Engineer: A phenylalanine on a helix marks the site on our target, a nucleotidyltransferase family protein from a Caldilineaceae bacterium.

The target sequence is MTEKVELEPILQTIRNVQPELRERYHADIVGLFGSIVRGDQTASSDIDILVDLGQDAGLFDLVELSIFMEELLKRKVDAVPADSLRSELRETVMASIHPL

The starting binder, a nanobody numbered sequentially rather than by an antibody scheme, is DVQLVESGGGSVQAGGSLRLSCAASGKTFEVLAMGWFRQAPGKEREGVAAGSFDDGSEYYADSVKGRFTVSLDNAENTVYLQMNSLKPEDTALYYCAAIAIPDYTSPDGLIRLYWGQGTQVTVSS

Predicted structure:
Amino acid sequence: MTEKVELEPILQTIRNVQPELRERYHADIVGLFGSIVRGDQTASSDIDILVDLGQDAGLFDLVELSIFMEELLKRKVDAVPADSLRSELRETVMASIHPL
Amino acid sequence: DVQLVESGGGSVQAGGSLRLSCAASGKTFEVLAMGWFRQAPGKEREGVAAGSFDDGSEYYADSVKGRFTVSLDNAENTVYLQMNSLKPEDTALYYCAAIAIPDYTSPDGLIRLYWGQGTQVTVSS
Repeated sequence: MTEKVELEPILQTIRNVQPELRERYHADIVGLFGSIVRGDQTASSDIDILVDLGQDAGLFDLVELSIFMEELLKRKVDAVPADSLRSELRETVMASIHPL
Repeated sequence: DVQLVESGGGSVQAGGSLRLSCAASGKTFEVLAMGWFRQAPGKEREGVAAGSFDDGSEYYADSVKGRFTVSLDNAENTVYLQMNSLKPEDTALYYCAAIAIPDYTSPDGLIRLYWGQGTQVTVSS
């Protein structure tokens, strides 16, 4: 059974935890992108999140943020650091981003 | 795509040692960092140790510093965790994690996080 995932409940859930994300992970969620923003998502689709991480953030911070978000949203989350976008993809991602 | 396979878990008495390994495999992938995380029953998954393939930086949780050593084999895309002076509190399911580009020939180019299935470490008193 395929259940469609609605964008607005996810956005509201993320907004509610933004202060904790900043405090625990030094992270700001910039927005969502990918299939969930386009409306192409399925029940098995990952949620793509663009994040601003602090200068000192490392592998542990990215992983712990991803785990936290997956537990919160009950779905697989791909957290992509904004600084890691290759230039050829940056315009496409930023053009399709849905801000919080 | 990238697949991670852990090995080396098992049972040992307190004070003992174990060595975990995790190898990344796939086509045309590039691994940027690998590390170890663990989850004990009823607890959140936590970081243990990690290393960067780019600059060789190593990171350790405070609870394991001096006892655990992470090491990387770039040629084999493998991370190891040498665990010495094990304590019952180290009992957990240990997961390998990697940050990797799954196909550097693809125009997608996104860095992604991959997980292994986990290997159990049990330390008895």

Analyst: That is target Phe60. All structures and outcomes here are computed, not measured. Binder Phe37, Ala50 and Tyr59 rest against it, while the binder's CDR3 loop covers nearby hydrophobic residues and pairs Arg112 with target Asp78. Each variant edits the template, the best binder so far.

Engineer: Would proline 107 to methionine, aspartate 108 to glutamate, glycine 109 to valine and leucine 110 to phenylalanine make binding worse or better?

Analyst: Neither, by prediction. In CDR3, residue 110 trades target Phe33 and Leu89 for Val93, and the other edited residues stay peripheral. Binder Ser106 loses its backbone hydrogen bond to target Arg86.

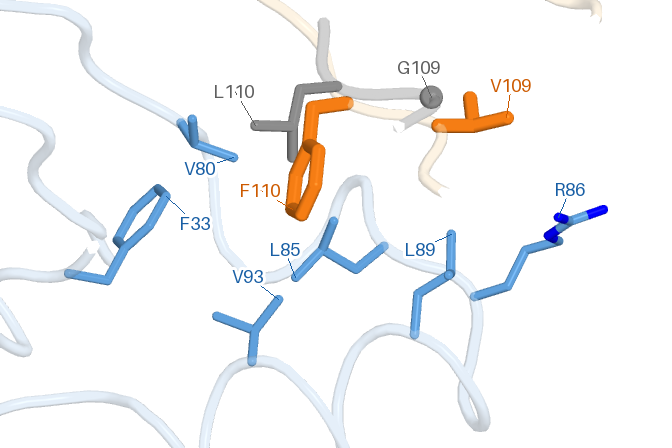
Leucine 110 to phenylalanine and glycine 109 to valine near target Arg86 and Val93, with old side chains gray, new ones orange and target residues blue. These views use one predicted model apiece and draw its polar contacts as dashes; some don't hold up in repeat predictions, and the text doesn't count them.

Engineer: What do alanine 50 to glycine and isoleucine 99 to leucine do to engagement?

Analyst: Probably nothing. Residue 50, in CDR2, loosens its contact with target Leu59 and Phe60, as does residue 99, in CDR3, with Leu59 and Leu62. That packing apparently has some slack.

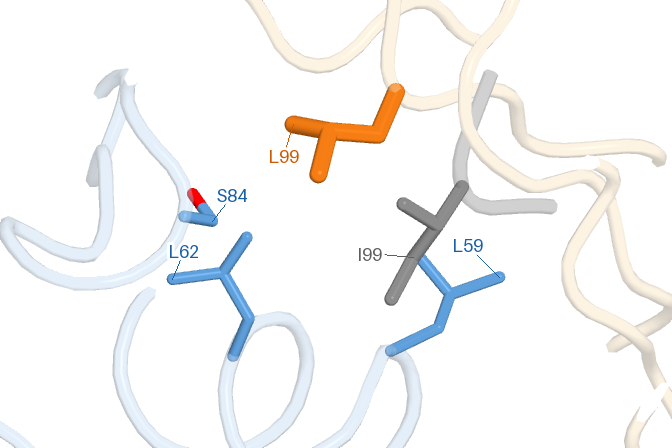
Isoleucine 99 to leucine beside target Leu59 and Leu62.

Engineer: Do tyrosine 104 to tryptophan and leucine 110 to isoleucine improve on the template?

Analyst: Predicted binding looks about equal. Residue 104 goes from grazing target Arg86 to no stable contact. Ile110, still hydrophobic, keeps target Phe33 but drops Leu89.

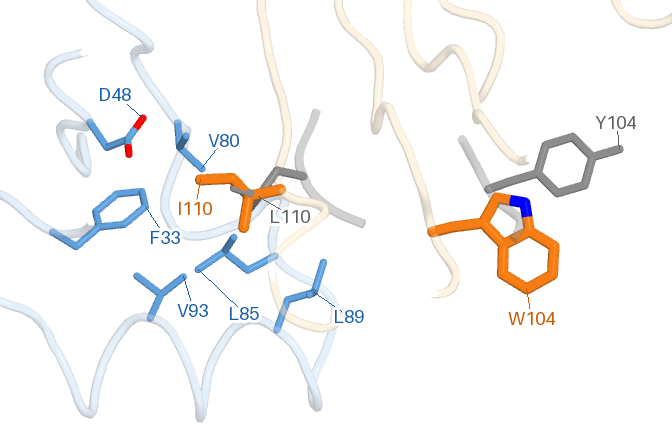
Leucine 110 to isoleucine and tyrosine 104 to tryptophan, with target Phe33 and Leu89.

Engineer: Would methionine 34 to alanine, alanine 50 to glycine, isoleucine 99 to leucine and leucine 113 to isoleucine help or hurt?

Analyst: Neither is expected. Leu99 exchanges target Leu59 for Pro81, and Ile113 adds target Leu62 to Val63. Weaker packing at 50 and loss of binder Ser106's hydrogen bond may offset that. Residue 34, in CDR1, stays marginal.

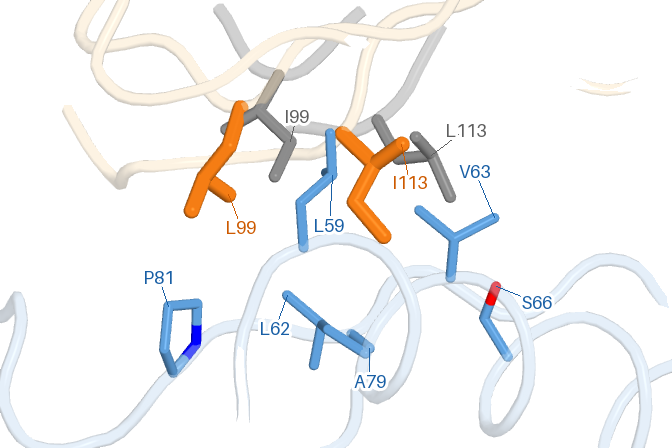
Leucine 113 to isoleucine and isoleucine 99 to leucine near target Leu62, Val63 and Pro81.

Engineer: What follows from serine 106 to tyrosine and arginine 112 to lysine?

Analyst: Probably no change in engagement. Residue 106 swaps its bond to target Arg86 for packing against Thr92 and Val93. Lys112 retains the positive charge and the salt bridge with target Asp78.

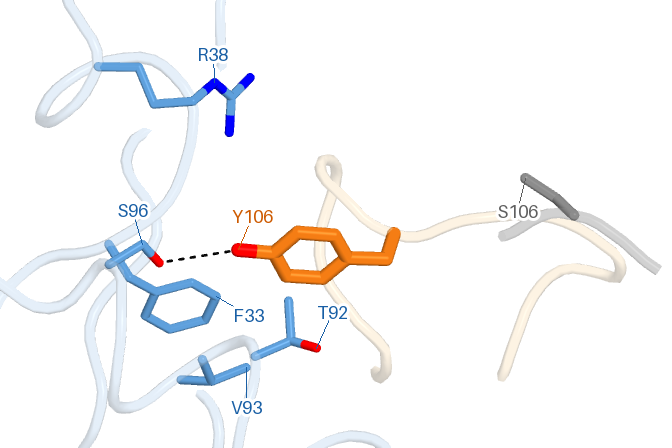
Serine 106 to tyrosine near target Thr92 and Val93, with the old binder overlaid on the new pose.

Engineer: Do tyrosine 104 to arginine and leucine 110 to phenylalanine leave binding better or worse?

Analyst: About equal in the prediction. Arg104 gains a backbone hydrogen bond to target Arg86, and Phe110 extends beyond target Phe33 and Leu89 to Val80, Leu85 and Val93. The contacts don't explain why this brings no gain.

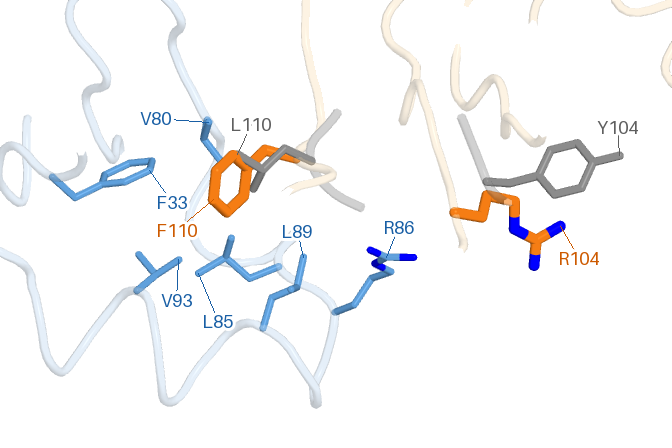
Leucine 110 to phenylalanine and tyrosine 104 to arginine, with target Phe33, Leu85 and Arg86.

Engineer: Would isoleucine 99 to leucine and serine 106 to asparagine weaken or strengthen binding?

Analyst: Neither is predicted. Leu99 keeps target Leu62 but releases Leu59. Asn106 forms no lasting contact, so the bond from 106 to target Arg86 seems dispensable.

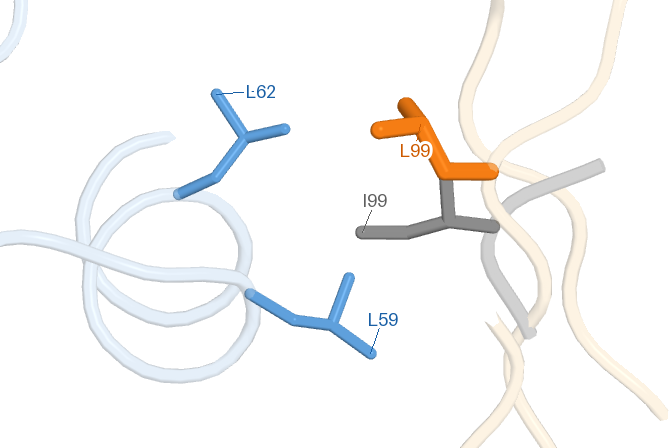
Isoleucine 99 to leucine against target Leu59 and Leu62.

Engineer: How does engagement respond to alanine 33 to valine, glycine 35 to tryptophan, alanine 50 to phenylalanine and isoleucine 99 to phenylalanine?

Analyst: It probably weakens, and no reliable pose emerges. All these positions border target Leu59 in the template, and all grow. Crowding is plausible, though no single edit can be blamed.

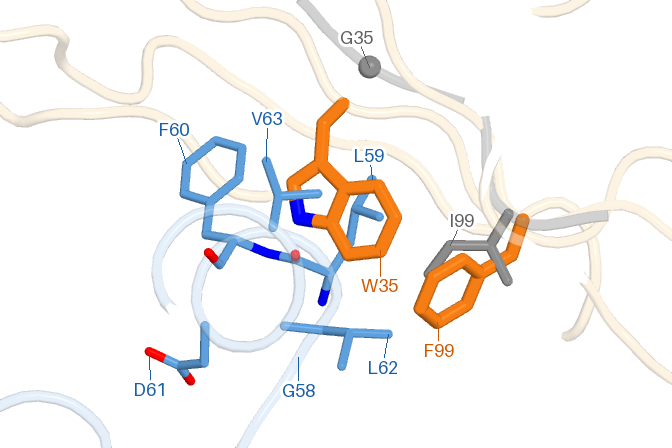
Isoleucine 99 to phenylalanine and glycine 35 to tryptophan near target Leu59 and Phe60, overlaid on the template's pose.

Engineer: How do isoleucine 99 to leucine and tyrosine 104 to aspartate compare with the template?

Analyst: Computed binding is about level. Leu99 again keeps only target Leu62, and Asp104 has no consistent partner. Binder Leu110 gains target Leu85, while binder Ser106 loses its bond. The starting design remains the template.

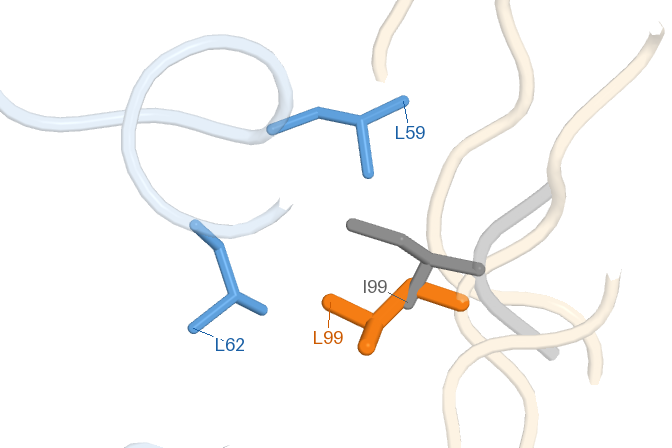
Isoleucine 99 to leucine with target Leu59 and Leu62.

Engineer: Would leucine 110 to methionine and isoleucine 111 to glycine make binding worse or better?

Analyst: Better, by prediction, so both carry forward. Met110 keeps target Phe33 and exchanges Leu89 for Val80 and Leu85. Residue 111 stops packing against target Ser84 and merely skims it, and binder Ser106's bond goes. Glycine may let the loop settle so that flexible methionine fits the hydrophobic patch, but neither edit is tested alone.

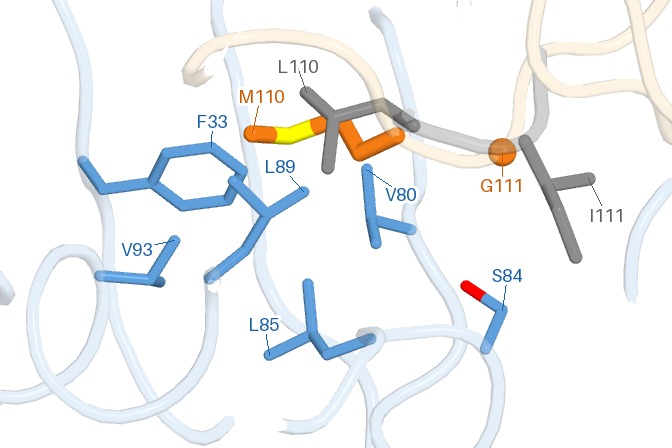
Leucine 110 to methionine and isoleucine 111 to glycine near target Phe33, Val80, Ser84 and Leu85.

Engineer: What do alanine 50 to methionine and methionine 110 to arginine mean for engagement?

Analyst: Probably weaker engagement, in a shifted pose. Met50 adds target Val63, but binder Ile99 loses target Leu59. Arg110 leaves the hydrophobic patch and only brushes target Asp78, suggesting that the patch disfavors charge.

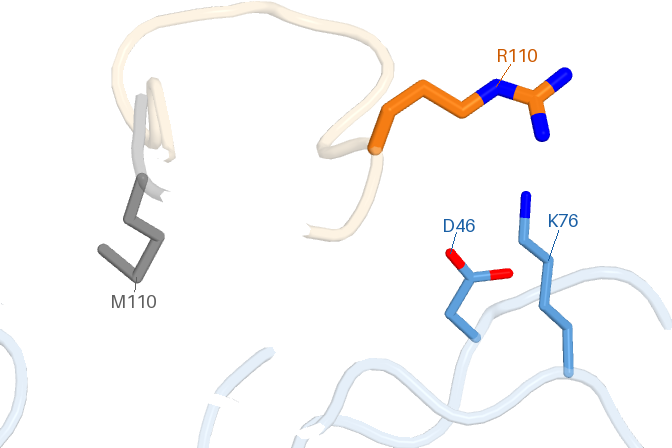
Methionine 110 to arginine near target Asp46 and Lys76, with the old binder overlaid on the new pose.

Engineer: Do leucine 32 to phenylalanine, tyrosine 104 to phenylalanine, glycine 109 to proline and arginine 112 to leucine bind better or worse than the template?

Analyst: Worse is the prediction, and the pose moves. Residue 32 stays on target Ser84, and Pro109 has no steady contact. Residue 104 trades the template's backbone bond to target Arg86 for Phe33 and Val93, while binder Met110 loses Phe33 and Val80. Leu112 still touches target Asp78 but cannot form the salt bridge. Any of these losses could contribute.

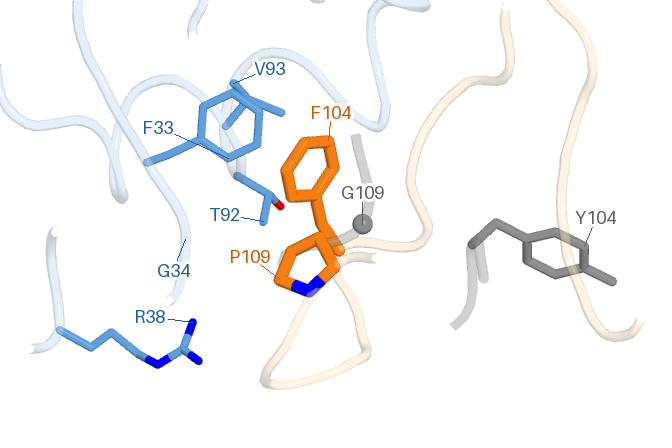
Tyrosine 104 to phenylalanine and glycine 109 to proline near target Phe33 and Val93, with the old binder overlaid on the new pose.

Engineer: Would alanine 50 to isoleucine, tyrosine 104 to glutamate, serine 106 to isoleucine and aspartate 108 to arginine help or hurt?

Analyst: Predicted binding is far worse, with no trustworthy pose. Branched Ile50 may crowd target Leu59 and Phe60, where alanine fits. The loop edits, near target Arg86 and Leu89, could also be responsible.

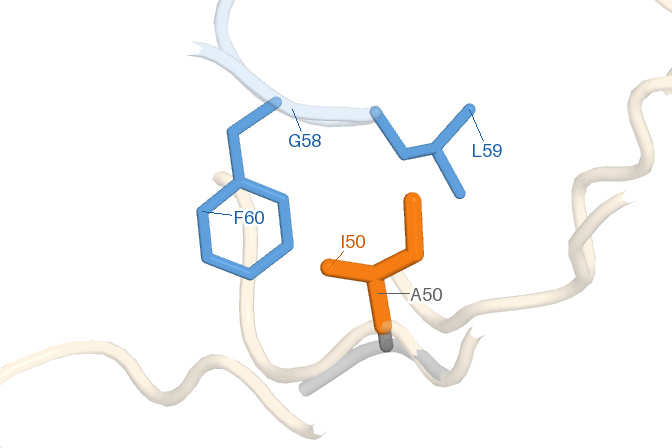
Alanine 50 to isoleucine beside target Leu59 and Phe60, overlaid on the template's pose.

Engineer: What do you predict for leucine 32 to isoleucine, glycine 35 to arginine, isoleucine 99 to glutamine and methionine 110 to glutamine?

Analyst: Probably much weaker engagement, without a credible pose. Residue 32 stays hydrophobic, but the others put polar groups where the template faces target Leu59, Leu62 and Phe33. Burying those groups is likely costly.

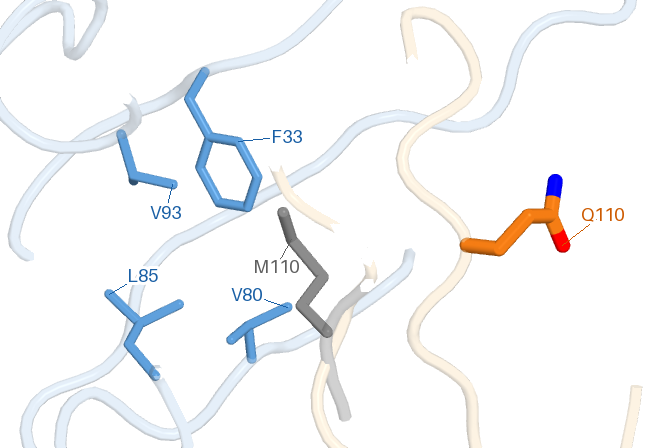
Methionine 110 to glutamine near target Phe33, Val80 and Leu85, overlaid on the template's pose.

Engineer: Do methionine 110 to glutamate and glycine 111 to arginine leave binding better or worse?

Analyst: Far worse, as modelled, with no dependable pose. Glutamate brings charge to methionine's hydrophobic patch, and arginine adds charged bulk where glycine skims target Val80 and Ser84. Either could disrupt the fit.

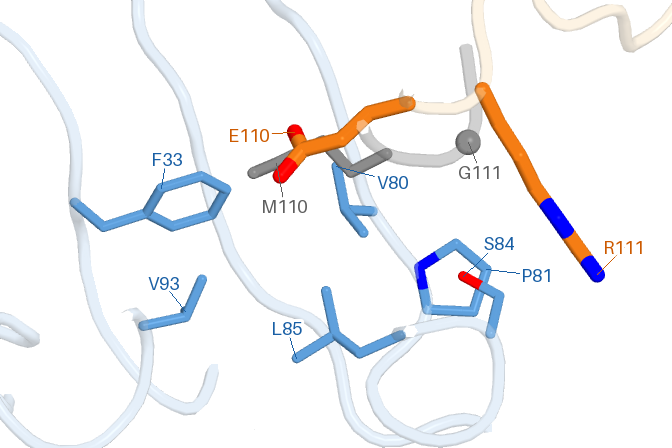
Glycine 111 to arginine and methionine 110 to glutamate, with target Phe33, Val80 and Ser84.

Engineer: Would alanine 33 to serine, serine 52 to tyrosine, isoleucine 99 to leucine and aspartate 108 to glycine make binding worse or better?

Analyst: Better, by prediction, and this variant becomes the template. Residue 52, in CDR2, previously lacked stable contact; tyrosine reaches far enough to hydrogen-bond to target Leu59's backbone, and Ser33 grazes that leucine. Leu99 packs against target Leu62 and Pro81. Gly108 loses a faint contact, but neighboring Gly109 gains a backbone-to-backbone bond with target Arg86. Earlier Leu99 variants bring no gain, so the other edits probably matter.

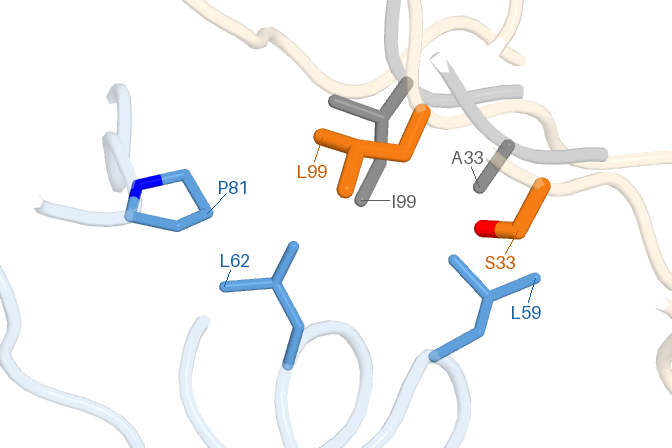
Isoleucine 99 to leucine and alanine 33 to serine near target Leu59, Leu62 and Pro81.

Engineer: How do alanine 100 to isoleucine and proline 107 to glycine affect engagement?

Analyst: They probably strengthen it, and both are kept. Neither position holds a target contact before or after, so contacts don't explain this. A change in CDR3's shape is possible.

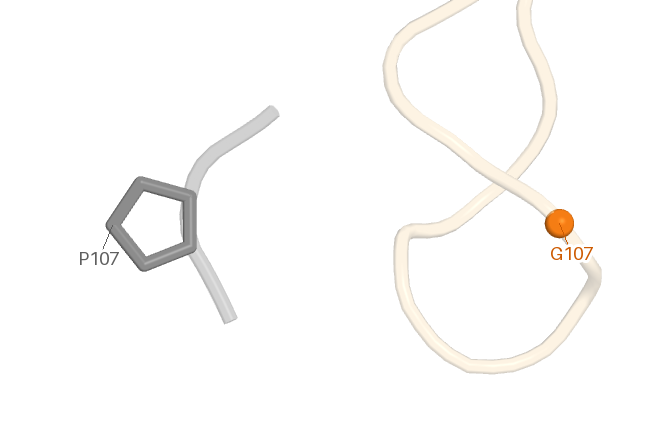
Proline 107 to glycine, with the old binder overlaid on the new pose and no target residue close enough to draw.

Engineer: Which design is best overall?

Analyst: That last variant, with a confidently modelled interface and far better predicted binding than the start. Its sequence is DVQLVESGGGSVQAGGSLRLSCAASGKTFEVLSMGWFRQAPGKEREGVAAGYFDDGSEYYADSVKGRFTVSLDNAENTVYLQMNSLKPEDTALYYCAALIIPDYTSGGGMGRLYWGQGTQVTVSS

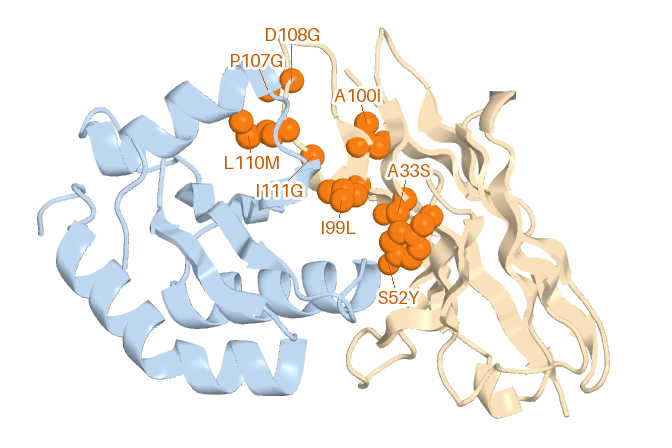
The final complex, with the target pale blue, the binder pale orange and side chains differing from the start as orange spheres.

Engineer: What does this target want from a binder?

Analyst: The predictions favor hydrophobic cover for target Leu59, Phe60, Leu62 and Val63, from binder Phe37, a small Ala50, Leu99, Leu113 and Trp115. They favor a hydrophobic residue at 110 against target Phe33, Val80 and Leu85, best seen as methionine beside Gly111.

Polar anchors complete the interface. Binder Arg112 pairs with target Asp48 and Asp78, and binder Glu30 with target Arg86. Binder Tyr52 bonds to target Leu59's backbone, while the backbones of Gly109 and Gly111 bond to target Arg86 and Ser84.

The predictions argue against bulk at binder 35 and 50, polar or charged side chains at 99 and 110, and removing the positive charge at 112, though each warning comes from combined edits.